# Mutating a nanobody against a Streptomycetaceae zinc beta ribbon protein

Target, a recombinase zinc beta ribbon domain-containing protein: MNGSVAPGQGRPGRGWQKVAELGVMVGEGGARSCATCGAGVRAYQYRFHPMGSRQFERCIGFAWCPDCRVYVSALVHVPREQVLVDALADLPAGERERLERSETRLVAYLDRTSRRAGGAGR

Starting binder, a 124-residue nanobody (VHH): QVQLQESGGGLVQAGESLRLSCAASGGTSSIDNMGWFRQAPGKEREFVASISLAFGLTYAMDFVKGRFTISRDNSKNTLYLQMNSLKPEDTAVYYCAAMLRRSSLSLRDPYDYWGQGTQVTVSS

Predicted complex (target, then binder):
């Protein structure tokens, strides 16, 4: 996909801010945009319970606006049948651990990699 | 702690619509996700649809997609399920459920709190 962008190459000095709620407008076909600025809202979900657990469908979700640089995290329900992509699968264990310990670093990484994967839908 | 009360069930004919409501009260500020489940006689309870309260993202199972719409009232802790084009196979008790960010995890379910249920009966 499109080339990688090192952390911090976007707007210098801008960080990610966690918010309690992210306003989302839903268009035809289910497309989701930021209620504040119109940018495409991006999301990532991951499982943290073992596959055999009755809690397996209780997951962590992130949603963020790349232009406003805000994000929210919350529990979400992901049906057992839905396969989730591990966005951190190719990272060295140490880097994975660094991202998992910091929501803002994780969101920054996810936003960078989703831009490479999805370019046109930013 | 969290209390959930469903309403809006009833007896309707195939093709008609119903809107279910779920009023949430108590420690509602810690609720991350709410959902609707249903249980037909002799069957396991099954997931129908859910909504993330923090960002309004919804999921609905394929068997109701296009017919059922989950939503919430932003000014109230009330969850809705609009059910259109009802079929006899939609007959079930419908339950509202909530996931709390910081509650202890239940070994039974992804959701921590459940309402008492409201009966929906669709006659042909």
């Amino acid at each position: 996909m499109n080339g990688s962008v090192a952390p911090g190459q976007g707007r210098p000095g801008r960080g990610w801010q966690k918010v309690a709620e992210l306003g989302v407008m839903v268009g035809e076909g289910g497309a989701r945009s930021c209620a504040t600025c119109g940018a495409g809202v991006r999301a990532y979900q991951y499982r943290f319970h073992p596959m055999g657990s009755r809690q397996f469908e209780r997951c962590i979700g992130f949603a963020w606006c790349p232009d406003c640089r805000v994000y929210v995290s919350a529990l979400v329900h992901v049906p057992r049948e839905q396969v989730l992509v591990d966005a951190l699968a190719d990272l060295p264990a140490g880097e994975r651990e660094r991202l998992e310990r910091s929501e803002t670093r994780l969101v920054a990484y996810l936003d960078r990699t989703s831009r490479r994967a999805g370019g046109a839908g930013r | 702690q969290v209390q959930l009360q469903e309403s809006g069930g009833g007896l309707v004919q195939a093709g008609e619509s119903l809107r279910l409501s779920c009023a949430a009260s108590g420690g509602t500020s810690s609720i991350d996700n709410m959902g609707w489940f249903r249980q037909a006689p002799g069957k396991e309870r099954e997931f129908v649809a859910s909504i993330s309260l923090a960002f309004g993202l919804t999921y609905a199972m394929d068997f109701v997609k296009g017919r059922f719409t989950i939503s919430r009232d932003n000014s109230k802790n009330t969850l809705y399920l609009q059910m259109n084009s009802l079929k006899p196979e939609d007959t079930a008790v419908y339950y509202c459920a909530a996931m709390l960010r910081r509650s202890s995890l239940s070994l039974r379910d992804p959701y921590d709190y459940w309402g008492q249920g409201t009966q929906v009966t669709v006659s042909s």

The site includes the target's A74–H77 strand, the nonpolar A63 and V72, and a polar stretch from R54 to R58. The binder's CDR1 lies against the strand, CDR2 reaches the nonpolar patch, and CDR3 spans the strand and the polar stretch. Numbering is sequential along each chain and follows no antibody scheme.

Every structure and binding outcome here is a computational prediction, not a measured result. Each variant is made from and compared with the template, the best design so far.

## L107S

The L107S variant's engagement with the target likely intensifies. In CDR3, L107 only grazes target Q55, and serine grazes both R54 and Q55. Elsewhere, binder K76 gains a salt bridge with target E21. A small polar residue may suit this polar loop better than leucine. L107S enters the template.

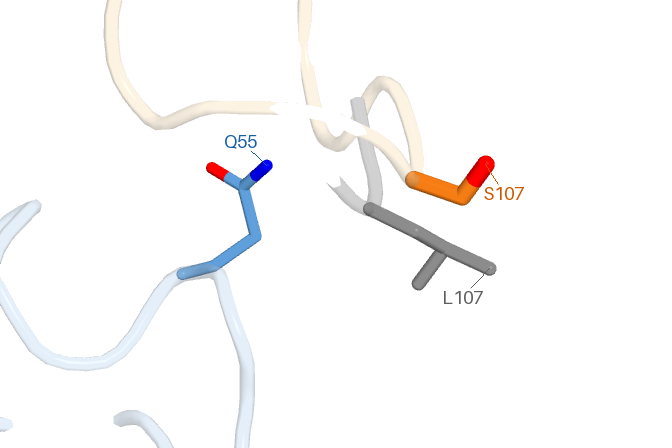
L107S beside target Q55, with the old side chain gray, the new one orange and the target blue. Dashes in these pictures mark polar contacts in a single prediction; only those that persist from model to model count as bonds in the text.

## S107R/D109P/P110E

The predicted binding verdict on S107R/D109P/P110E is that it worsens. CDR3 positions 107 and 110 lose steady contact, the backbone hydrogen bonds from D109 to target Q55 and from P110 to target R58 disappear, and the pose shifts. The new P109 only brushes R58. Moving the proline may reshape the loop, though no mutation is isolated.

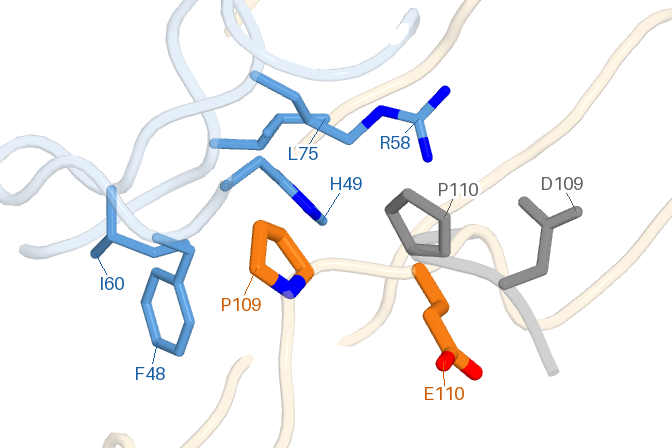
P110E and D109P near target R58 and L75, with the old binder laid onto the new pose.

## D32L/L53D/L105Y

Versus the template, D32L/L53D/L105Y is predicted to bind worse. CDR3 Y105 gains packing against target F48 and L75, but CDR1 L32 cannot make the aspartate's hydrogen bond to the L75 backbone. CDR2 position 53 loses its light touch on target E21, perhaps through charge repulsion. The binder also loses the A54 backbone bond to target L22, Y59 packing against target H77 and the K76 salt bridge.

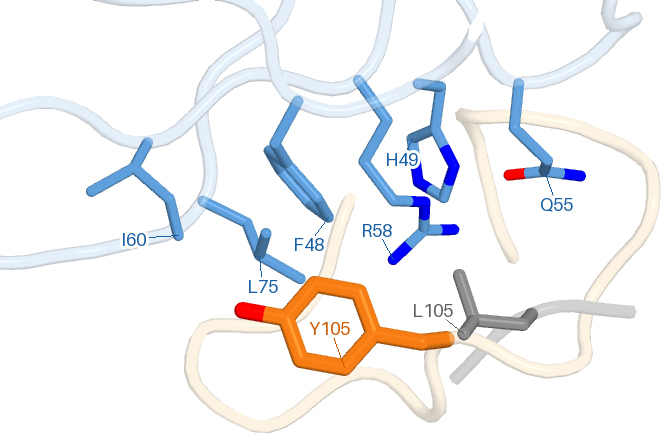
L105Y among target residues including F48 and L75.

## S104P

With S104P, computed affinity improves over the template. Neither residue at this CDR3 position holds a contact with the target, although binder F55 gains a backbone hydrogen bond to target R32. Proline may help indirectly by stiffening the loop. S104P joins L107S in the template.

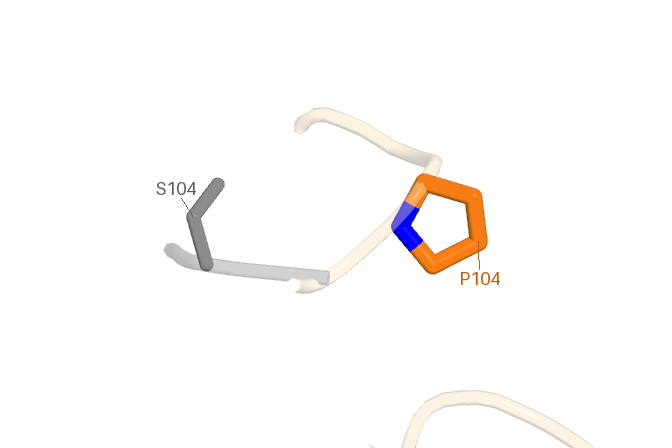
S104P, with the old binder laid onto the new pose and no target residue near enough to draw.

## L100S

L100S is likely a wash. This CDR3 position bonds to target R58 through the backbone before and after, which may explain the tolerance. Binder F55 loses its contacts with target R32 and F62 at no evident cost. The template keeps L100.

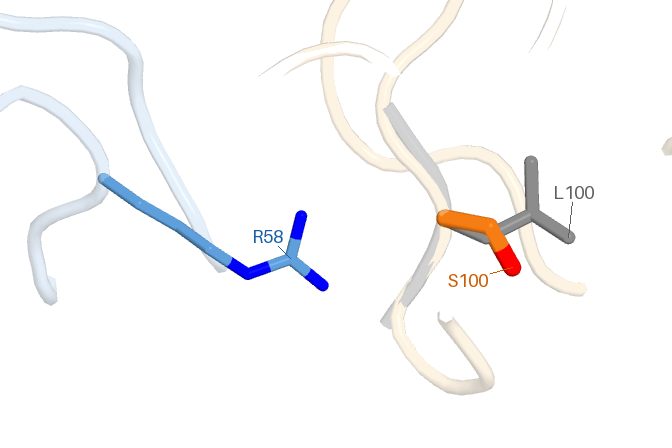
L100S beside target R58.

## L57M/L100V/R108D

Target engagement likely remains steady with L57M/L100V/R108D. CDR2 M57 rests against target Q45 as leucine does, V100 keeps the backbone bond, and CDR3 D108 adds a salt bridge with target R54. Losses may offset that pairing: binder F55 leaves target R32 and F62, and binder Y59 loses a hydrogen bond to Q45. The template stands.

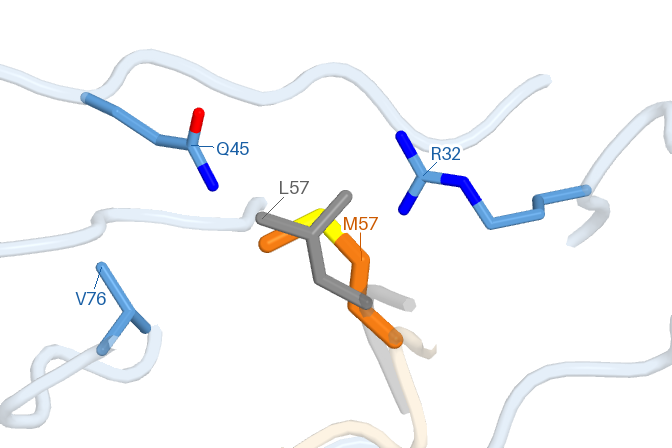
L57M with target R32, Q45 and V76.

## L100V/R108D/D109T

For L100V/R108D/D109T, the modelled binding verdict is steady. Binder V100 and T109 preserve the backbone bonds to target R58 and Q55, while binder F55 loses target F62. D108 again forms a salt bridge with target R54, and again the combination brings no net gain. The template is unchanged.

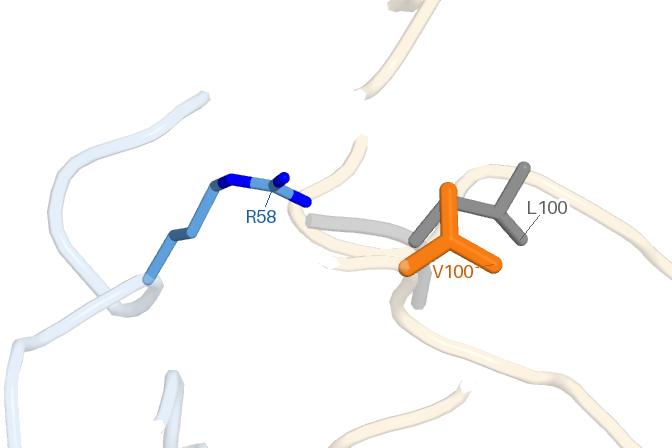
L100V beside target R58.

## D112A

Against the template, D112A is expected to bind worse. Alanine removes the CDR3 salt bridge with target R58, and binder P110 loses its backbone bond to the same arginine. New hydrogen bonds from binder N33 and S50 to the target strand apparently cannot replace the charge pair.

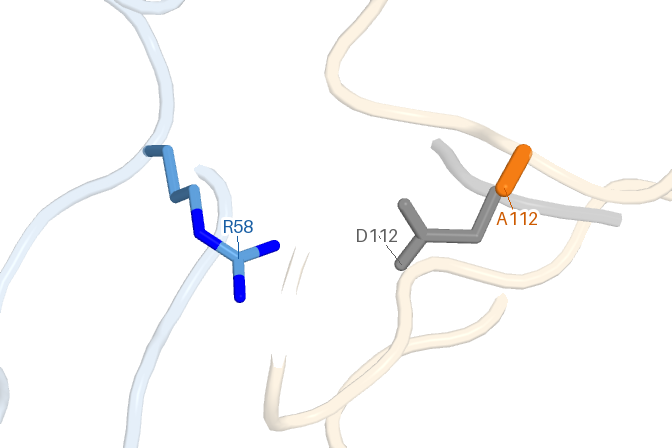
D112A beside target R58.

## S52R

With S52R, predicted affinity falls below the template's. CDR2 S52 just reaches target V76, whereas arginine packs against it and hydrogen-bonds to target Q45. However, binder N33, F55 and L57 lose their respective contacts with target V76, R32 and Q45. Although F55 and L57 find other partners, the long side chain seems to crowd its neighbors.

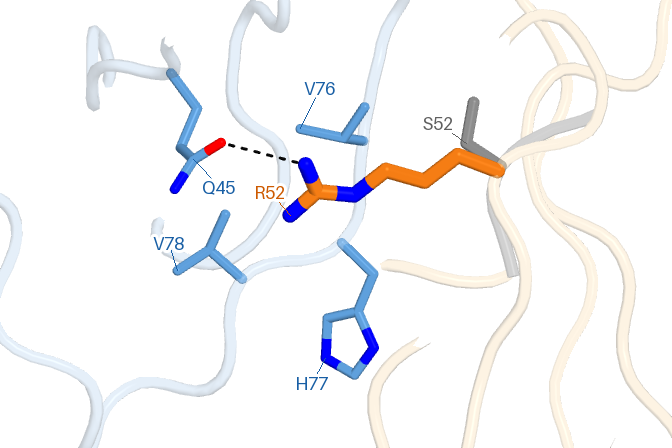
S52R with target Q45, V76, H77 and V78.

## S50D/G56L/L100F

S50D/G56L/L100F is likely a major setback. In the template, CDR2 S50 lies against target H77, while G56 and L100 make backbone bonds to target R32 and R58. The variant cannot be placed reliably, so its contacts are unknown. Burying a charge, replacing a flexible glycine or adding bulk could each contribute.

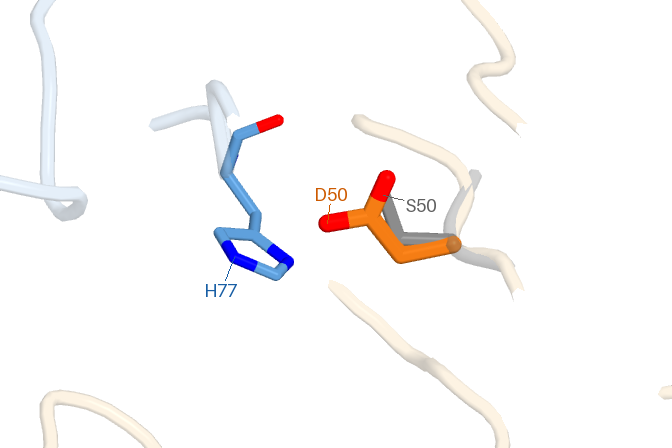
S50D near target H77, with the variant laid onto the template's pose.

## R101W

The R101W variant's engagement with the target likely fades. At this CDR3 position, arginine and tryptophan both merely skim target R58 and L75, so the contacts do not explain the decline.

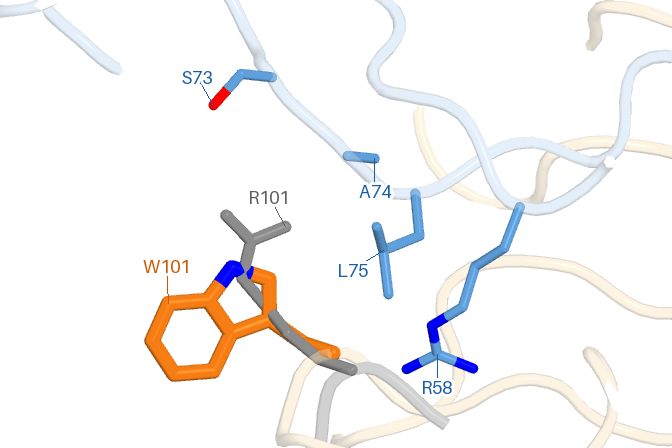
R101W with target R58, S73, A74 and L75.

## R101L

The computed binding verdict on R101L is much worse. The faint local contacts persist, but binder N33 and F55 both lose target V76, and F55 loses its bond to target R32, despite gains elsewhere. Since both hydrophobic replacements do worse, R101 may support the loop's shape or suit an exposed position.

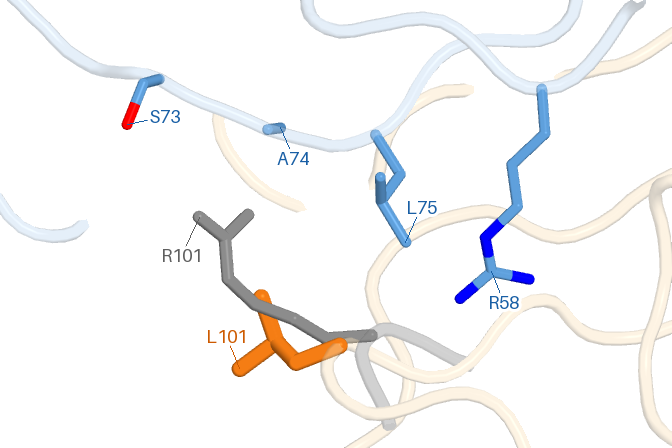
R101L with target R58, S73, A74 and L75.

## F55V

Versus the template, F55V is predicted to bind worse. The CDR2 phenylalanine covers target G61, F62, A63, V72 and V76. Valine reaches only A63 and V76 and lacks the backbone bond to target R32. It appears too small for this broad nonpolar patch.

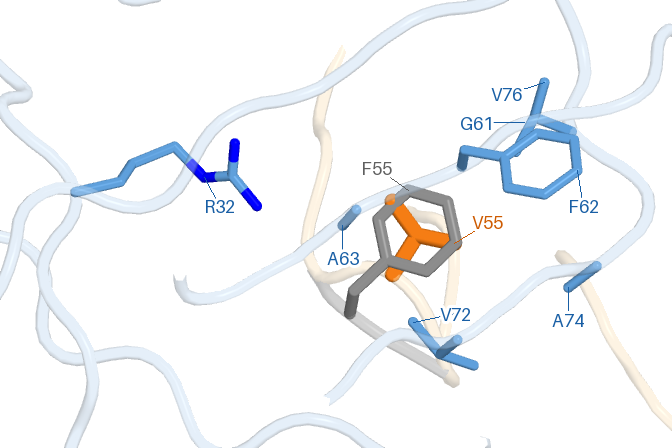
F55V among target residues including A63, V72 and V76.

## D32H

D32H has diminished predicted affinity relative to the template. Histidine keeps the hydrogen bond to the target L75 backbone and the contact with target A74, but no longer packs against L75. Binder F55 also loses its bond to target R32. The aspartate's size or charge may matter beyond its hydrogen bond.

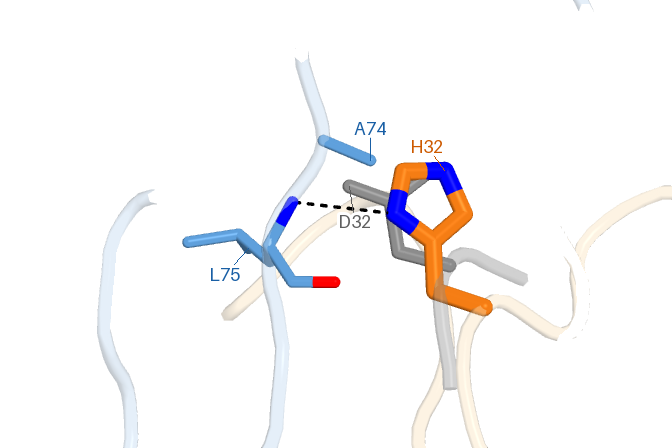
D32H with target A74 and L75.

## L53F

L53F is likely a setback. Either CDR2 side chain makes only glancing contact with target E21. Binder F55 loses its bond to target R32, but that also happens without penalty in L100S, so the cause is unclear.

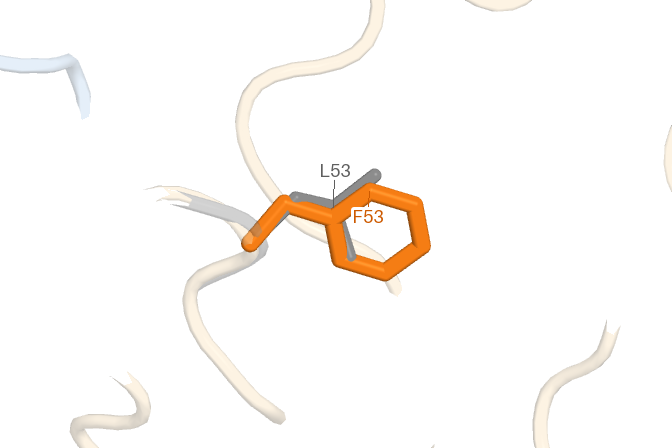
L53F, with no target residue near enough to draw.

## S52A/L100V/R108D

Target engagement likely intensifies with S52A/L100V/R108D. Binder A52 packs against target V76, which serine only grazes. V100 keeps its backbone bond, position 108 trades packing against target R54 for a backbone bond to it, and binder F55 loses target F62.

L100V/R108D gives no gain in two earlier combinations, which suggests a role for the small nonpolar A52, although no variant isolates it. All three mutations enter the template.

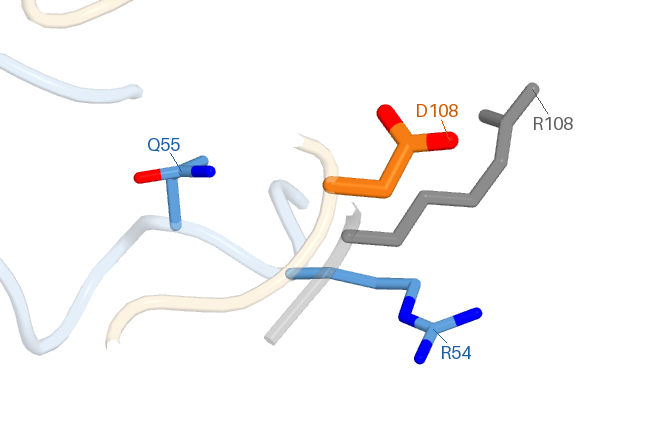
R108D with target R54 and Q55.

## D32V/R102Y/P104A

For D32V/R102Y/P104A, the predicted binding verdict is far worse. V32 still touches target L75 but loses target A74 and the hydrogen bond. Neighboring N33 loses its packing against target V76 and its bond to the H77 backbone. CDR3 positions 102 and 104 have no lasting contact before or after, though removing the proline may loosen the loop. The effects cannot be separated, and the template stands.

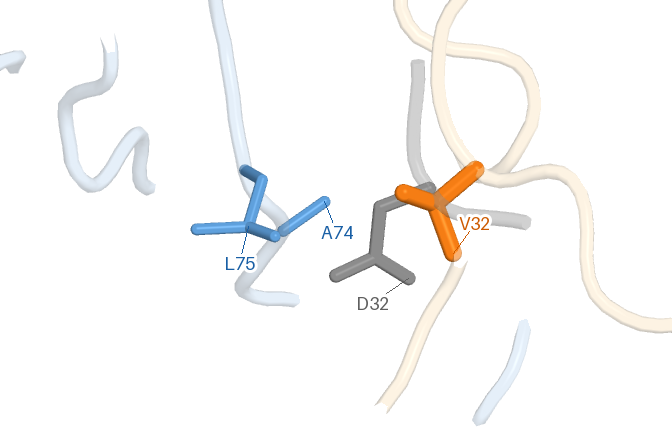
D32V with target A74 and L75.

## M99A

Compared with the template, M99A is predicted to bind far worse. CDR3 M99 packs against target R58, L75, V76 and H77, linking the polar stretch to the strand. Alanine scarcely reaches R58 and L75, and binder N33 loses its hold on V76 and the H77 backbone. The truncation probably leaves a gap at the center of the interface.

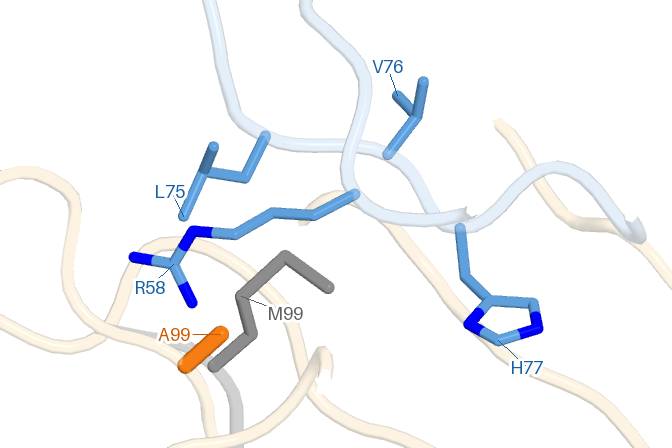
M99A with target R58, L75, V76 and H77.

## S52A/L100V/S104P/L107S/R108D

The best design carries these five mutations. It is predicted to bind far better than the starting nanobody, with a confidently modelled interface.

Final sequence: QVQLQESGGGLVQAGESLRLSCAASGGTSSIDNMGWFRQAPGKEREFVASIALAFGLTYAMDFVKGRFTISRDNSKNTLYLQMNSLKPEDTAVYYCAAMVRRSPLSSDDPYDYWGQGTQVTVSS

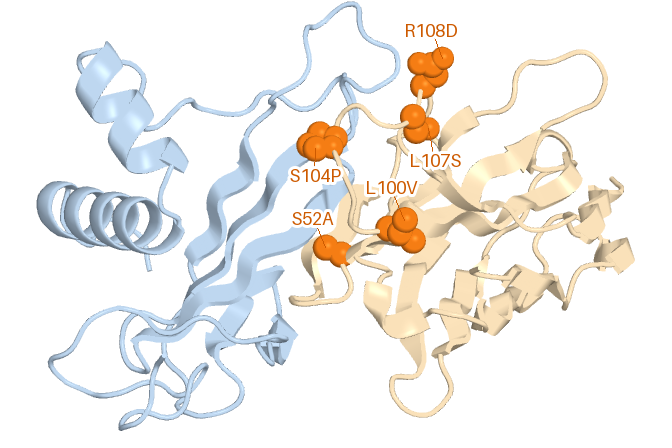
The final complex, with the target pale blue, the binder pale orange and side chains that differ from the start as orange spheres.

## What this target wants from a binder

The predictions favor substantial nonpolar side chains around target V76: methionine at binder position 99 and phenylalanine at 55. They also favor aspartate at 112, paired with target R58, and at 32, bonded to the target L75 backbone. Binder N33, F47, Y59 and Y111 surround target H77 in the final model, but no variant tests them.

At binder position 52, small seems preferable, with alanine present in the best design. In CDR3, the predictions favor R101, P104 and S107 despite little side-chain contact. Position 100 bonds through the backbone and tolerates leucine, serine or valine, while 108 accepts arginine or aspartate.

The predictions argue against shrinking binder M99 or F55, replacing D32 or D112, making position 101 hydrophobic, or adding bulk at 52 or 53. A new contact offers no expected benefit when it comes at the expense of established packing and backbone bonds.